The target was a DUF2786 domain-containing protein from Caudoviricetes: MEDIEKIKDRIAKLLRMAADNTSPHEAAIAASRARSLMDKYQIDAAQIAGDVKEDFGTQRASRDYTNVPTYMNILSVAVAQFNDCQSVQDWNYGEHNKIKKTRKFIVFRGYKNDADLALSMFTYLINTIDKLCKQHLLDSGITGRYPRDIGEAFKIACSDELCRRIRELTEERNESAVAANVAQPGTGLSIIKKVEEVDDHFGGTKYTKSKAYGRLSDDTRDAREAGAREGRKIEIQRSVNGGVRKQLES

The starting design was a 66-residue minibinder: MRTFLLDFLDQYIEVEVPDDDNVRASVEVDSPDDADPDYYYEVPVDAHKEGGEYNFRLLIRNRRRE

The two are predicted to dock like this:
Amino acid sequence: MEDIEKIKDRIAKLLRMAADNTSPHEAAIAASRARSLMDKYQIDAAQIAGDVKEDFGTQRASRDYTNVPTYMNILSVAVAQFNDCQSVQDWNYGEHNKIKKTRKFIVFRGYKNDADLALSMFTYLINTIDKLCKQHLLDSGITGRYPRDIGEAFKIACSDELCRRIRELTEERNESAVAANVAQPGTGLSIIKKVEEVDDHFGGTKYTKSKAYGRLSDDTRDAREAGAREGRKIEIQRSVNGGVRKQLES
Amino acid sequence: MRTFLLDFLDQYIEVEVPDDDNVRASVEVDSPDDADPDYYYEVPVDAHKEGGEYNFRLLIRNRRRE
């Protein structure tokens, strides 16, 4: 059985490769492998840096939108929580020459390595959902211009299924960290404390009340069902055989 | 003071923003798909006016009910 320090060295190398923009494909593979090893051995990035505090950071996760698509809103939250980050949106409402201008975008914030991993995962999943939605519309005989509601319904249902699956993975990881600490006190505690440390650093504690929600039309039923089917099938964790792109054929 | 209806997940978050102060508000938002009724979204909102523009920062969390 390898020494825990050798495993930490391997994770450190993978994290450096994941941060390297020179080879985006290899970076994504390294990110997936780093997350898998950290989860398997209940090690976080702070332990890799030899107990030196890891820097907090932010990663912009989207371009400017007039309105952030709902499926991105839903997915970004699950991805952030899986990677021990906060999902935040910055919205600016202004007026220029009496024309209202609205700019909105998504940000991940937390420990820098976690925000980098969250960005990589989010980008992969969004691109995959977009591709699957386009294929669904083509298979349904919709080409060129199409009703926006059908594509949106597909993507929302797909993201809802992904969020459910990601939440289950997050809960399993957190349960494993708790169980590891019970069996061998001290094991897994840094993972449990990380979310609290992020909240302490960035804040987010006040609230008031909730609002009602809208309805989806029957015209989107087929798209919602197709989105849910594809959401159940999307690969979100790599096996021992590779990175995040193994499910996509070249 | 200006009142905004922030459209999030096909629901509205009402926020009143003073001309010269910050506001913090939070709201519970249901998922558009009721497939998982044990979960909801909590959305803390920080808002302020600066230079004739309004800035909102939404922290979005998915939480288990209870």

The site combined a target strand around W91 and Y93, a helical surface including I74, V77 and R167, and an extended segment around Y207 to G214. All structures and binding effects described here were computed, and none was measured.

## Q11R

The first design replaced binder Q11, which rested against target A212 and Y213. For this binder, Q11R was predicted to hinder binding. The arginine lay against target Y213 and G214 and hydrogen-bonded to the G214 backbone, but left A212. The new bond apparently did not make up for a poorer fit of the longer, charged side chain.

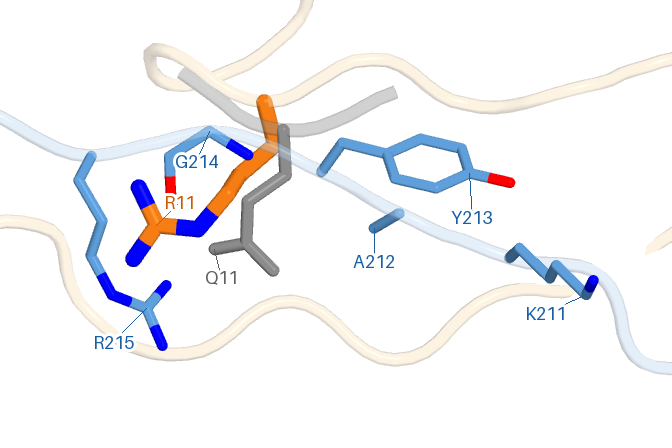
Q11R near target A212, Y213 and G214, with the old side chain gray, the new one orange and target residues blue. Only one of the repeated predictions is pictured each time, with dashes for its possible hydrogen bonds; the description keeps to bonds found in a majority of the models.

## N62Q

Binder N62 hydrogen-bonded to target R167 and, through a backbone bond, to Q81. Basically, N62Q moved predicted binding neither up nor down. Glutamine kept the Q81 bond but lost the one to R167. Gains elsewhere, including a salt bridge from binder E28 to target K209, may have compensated. The start remained the running best.

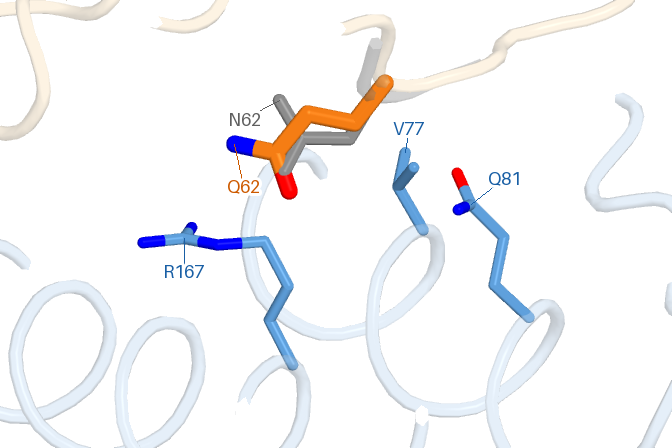
N62Q with target V77, Q81 and R167.

## F4L

Binder F4, in the first strand, leaned on target Y93. Here F4L lowered predicted binding sharply. Leucine made no lasting target contact, and nearby binder L6 lost touch with target W91 and Y93. The larger, flat ring probably held this aromatic cluster together.

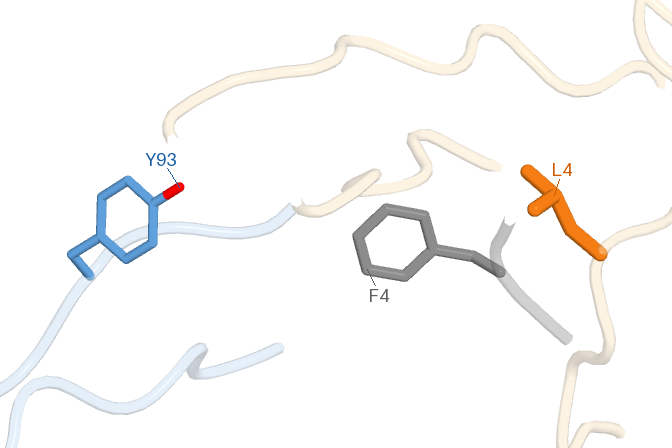
F4L beside target Y93.

## R64N

Near the binder's C-terminus, R64 formed a salt bridge with target E171. The R64N form was predicted to grip the target far less tightly. No reliable binding pose emerged, possibly because the short, neutral asparagine could not replace the charge pair.

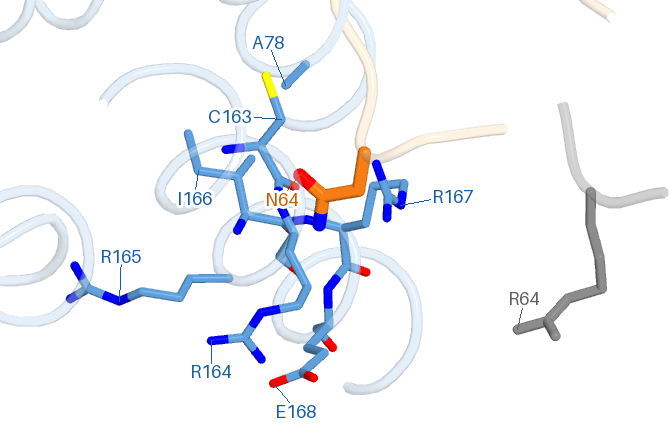
R64N overlaid on the earlier pose, near target R164, R167 and E168.

## Q11A

This design returned to binder Q11, the second-strand residue touching target A212 and Y213. Introducing Q11A greatly decreased the predicted affinity, and the model could not place the binder with confidence. With both a longer and a shorter replacement scoring poorly, glutamine's size and neutral polarity seemed to suit this spot.

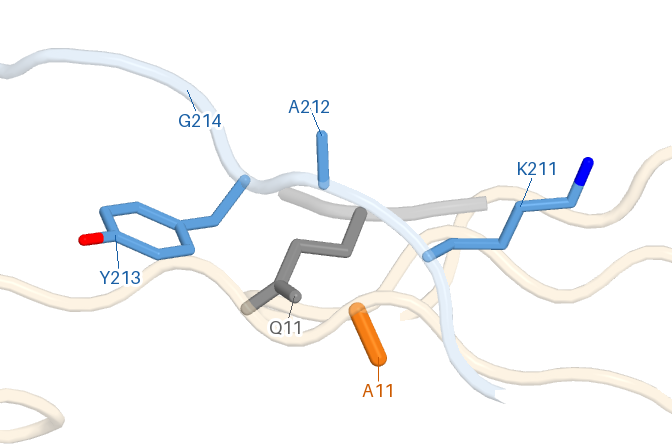
Q11A overlaid on the earlier pose, beside target A212, Y213 and G214.

## N22V

Binder N22 sat in a loop and had no persistent contact with the target. For this binder, N22V helped predicted binding and became the running best. Valine made no lasting contact either, but binder D46 now packed against target Y207 and hydrogen-bonded to it. The effect was presumably indirect, perhaps through the loop's shape.

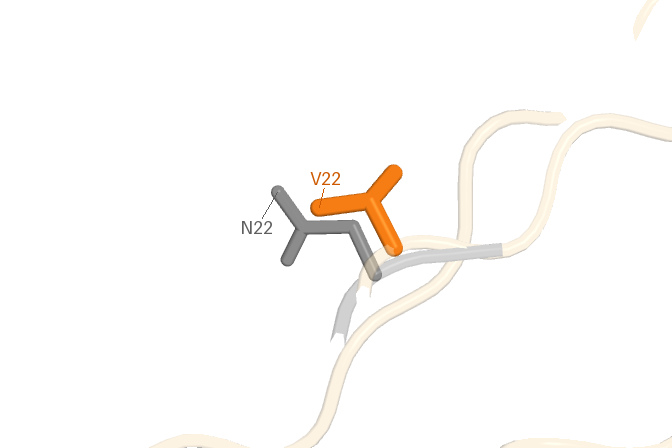
N22V, with no target residue close enough to be drawn.

## Y41H

On the N22V background, Y41 in the binder's fourth strand lay against target V77. Basically, Y41H pushed predicted binding far downward, leaving the pose uncertain. The smaller, more polar histidine was probably a poor cover for this hydrophobic helix residue.

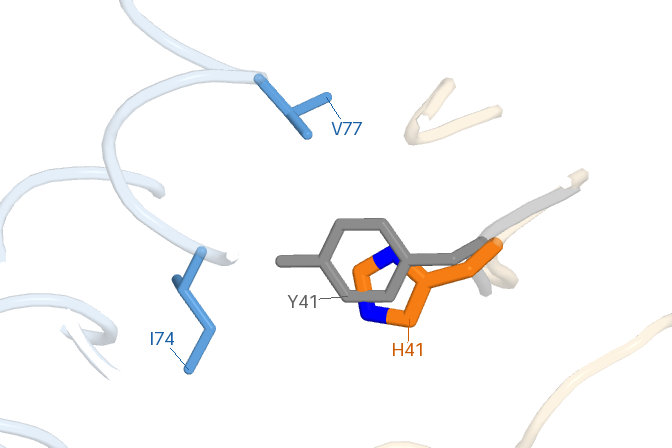
Y41H overlaid on the earlier pose, near target I74 and V77.

## I13D

Binder I13, in the second strand, only grazed target K211. Here I13D lowered computed binding steeply, and no dependable pose was found. So faint a contact hardly explained the drop. Aspartate favors strands much less than isoleucine does, so the binder's own structure may have suffered.

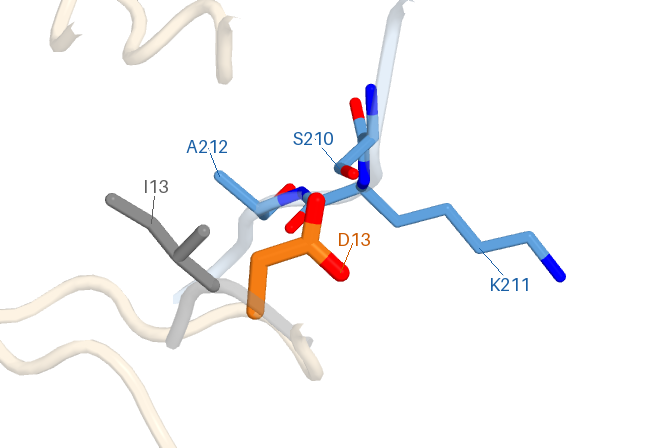
I13D overlaid on the earlier pose, near target S210, K211 and A212.

## S26V

Binder S26 touched target Y207, and its backbone paired with the backbones of target T208 and S210. The S26V form was expected to hold the target much less tightly, and its placement was unreliable. Valine normally suits strands, but its branched side chain may have crowded this close pairing.

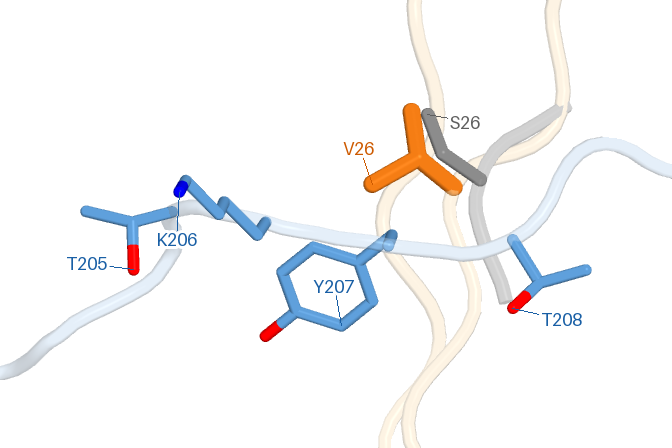
S26V overlaid on the earlier pose, beside target K206, Y207 and T208.

## S26E

The next replacement also removed the binder serine lying against target Y207. Introducing S26E strongly decreased the modelled affinity, again without a trustworthy pose. Hydrophobic valine and charged glutamate are both larger than serine, which pointed to limited room as a shared cause.

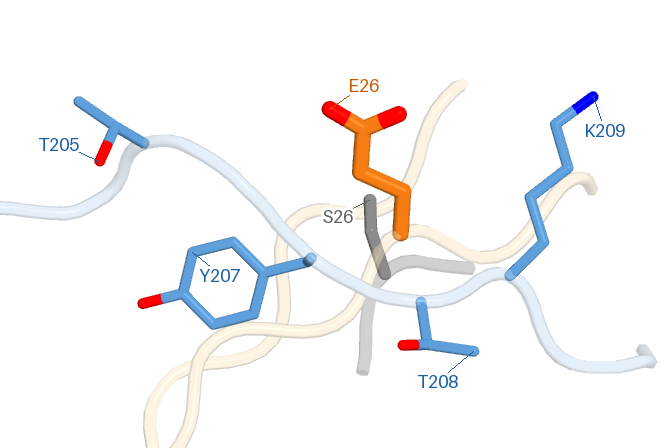
S26E overlaid on the earlier pose, beside target Y207, T208 and K209.

## V27D

In the running best, binder V27 rested on target S210. For this binder, V27D was predicted to hinder binding severely, and the complex had no well-defined arrangement. Aspartate likely weakened the third strand while putting a charge where a nonpolar side chain had packed.

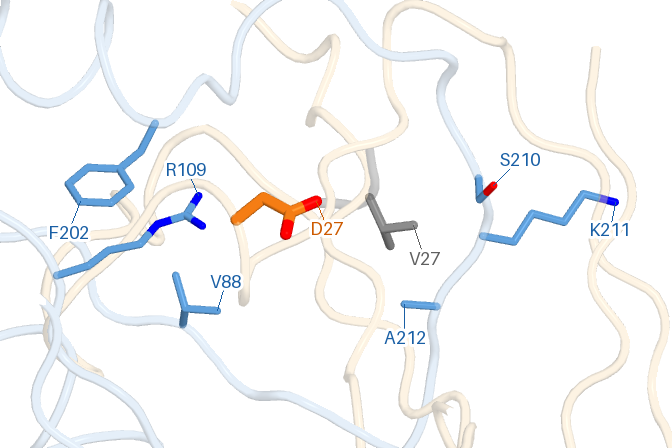
V27D overlaid on the earlier pose, near target S210, K211 and A212.

## A25Q

Binder A25, in the same strand, made only glancing contact with target Y207, T208 and S210. Basically, A25Q pushed predicted binding upward, and N22V+A25Q became the running best. Glutamine packed against target S210 and hydrogen-bonded to it. Binder R24 gained a backbone bond to target T208, and binder E28 one to target S210, although contacts with target G204 were lost. The longer polar side chain seemed to secure the strand pairing.

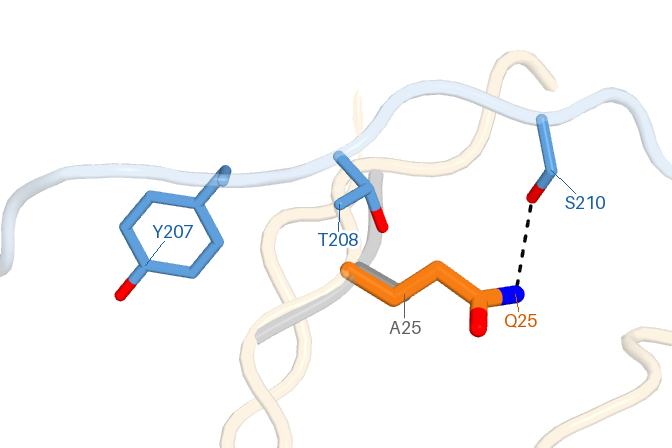
A25Q with target Y207, T208 and S210.

## F56H

Binder F56, in the fifth strand, nestled against target W91 and Y93 and shared backbone hydrogen bonding with W91. Here F56H reduced predicted binding drastically, and the model settled on no convincing pose. Histidine retained a ring, but probably one too small and polar for this hydrophobic cluster.

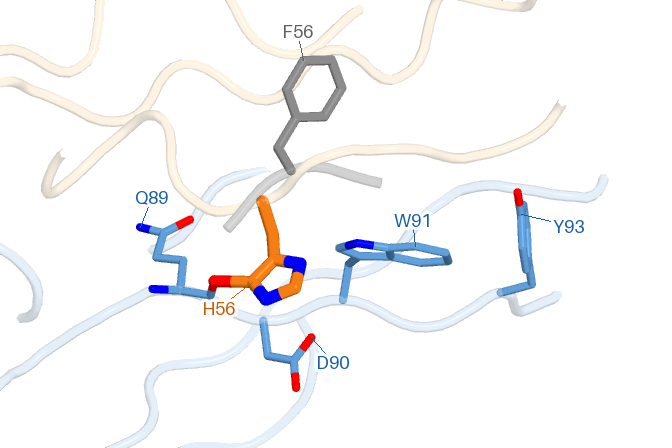
F56H near target Q89, W91 and Y93.

## N55Q

The neighboring binder residue, N55, hydrogen-bonded to target N92. The N55Q form was predicted to grip the target about as tightly as the running best. Glutamine kept the bond and added packing against N92, while binder L9 and P32 lost target I74 and binder F56 lost its packing on target W91. Gains and losses may have cancelled, and the replacement was not carried forward.

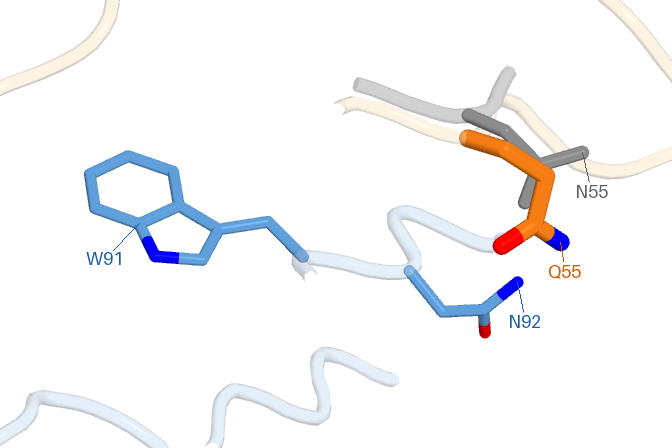
N55Q beside target W91 and N92.

## S26E alongside Q25

S26E was now made on the N22V+A25Q background, where binder S26 still touched target Y207 and paired with T208 and S210. Introducing it decreased the predicted affinity heavily and left the pose unresolved. The neighboring glutamine apparently created no extra room for a larger side chain.

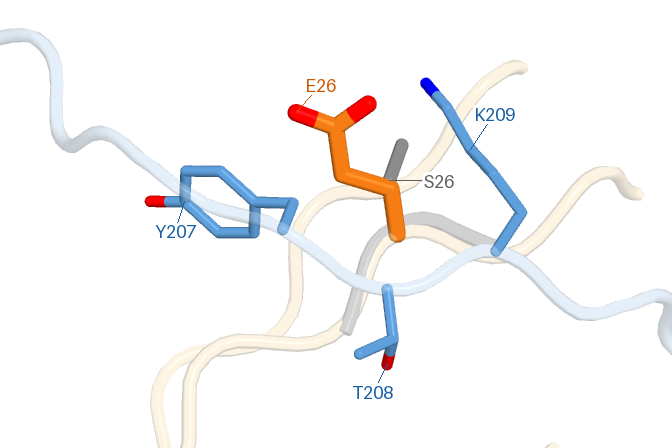
S26E overlaid on the earlier pose, near target Y207, T208 and K209.

## S31Y

Binder S31 was a loop residue with no consistent target contact. For this binder, S31Y hindered predicted binding greatly. Tyrosine merely brushed target T66, and the pose shifted: binder F8, L9 and V29 lost target N73, I74 and A212, respectively. The bulky ring may not have fitted the original arrangement.

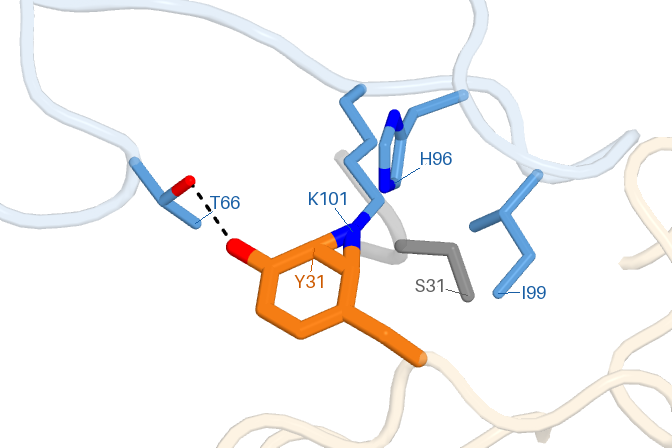
S31Y near target T66, H96, I99 and K101, with the old binder overlaid on the new pose.

## The resulting binder

The best design overall was N22V+A25Q, with a confidently modelled interface and far better predicted binding than the start: MRTFLLDFLDQYIEVEVPDDDVVRQSVEVDSPDDADPDYYYEVPVDAHKEGGEYNFRLLIRNRRRE

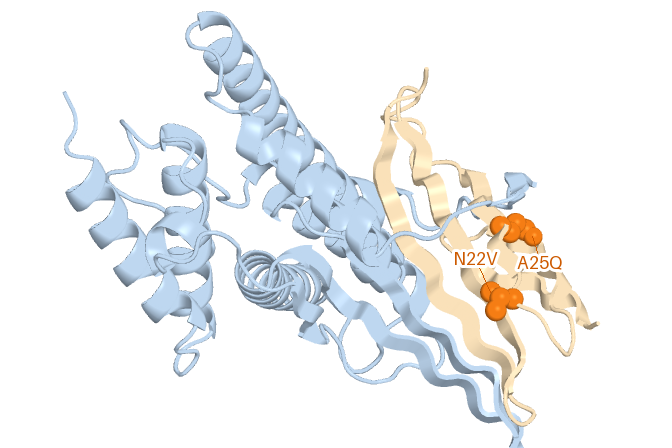
The final complex, with the target pale blue, the binder pale orange and the side chains changed from the start as orange spheres.

The predictions favored a binder that paired backbone to backbone with two target segments, S87 to Y93 and T208 to Y213. At the first, they favored hydrophobic aromatic rings at binder positions 4 and 56, against target W91 and Y93, while either amide served at 55. At the second, they favored glutamine at binder positions 11 and 25, a small serine at 26 and nonpolar valine at 27. Valine at 22 appeared to help indirectly.

On the target's helices, binder Y41 was preferred to histidine over V77. Binder R64 was preferred to asparagine, although its salt bridge was not among the final contacts. The replacements to avoid, by these predictions, were smaller or more polar substitutes for the binder's aromatic contacts, aspartate at strand positions 13 and 27, and added bulk at 26 or 31.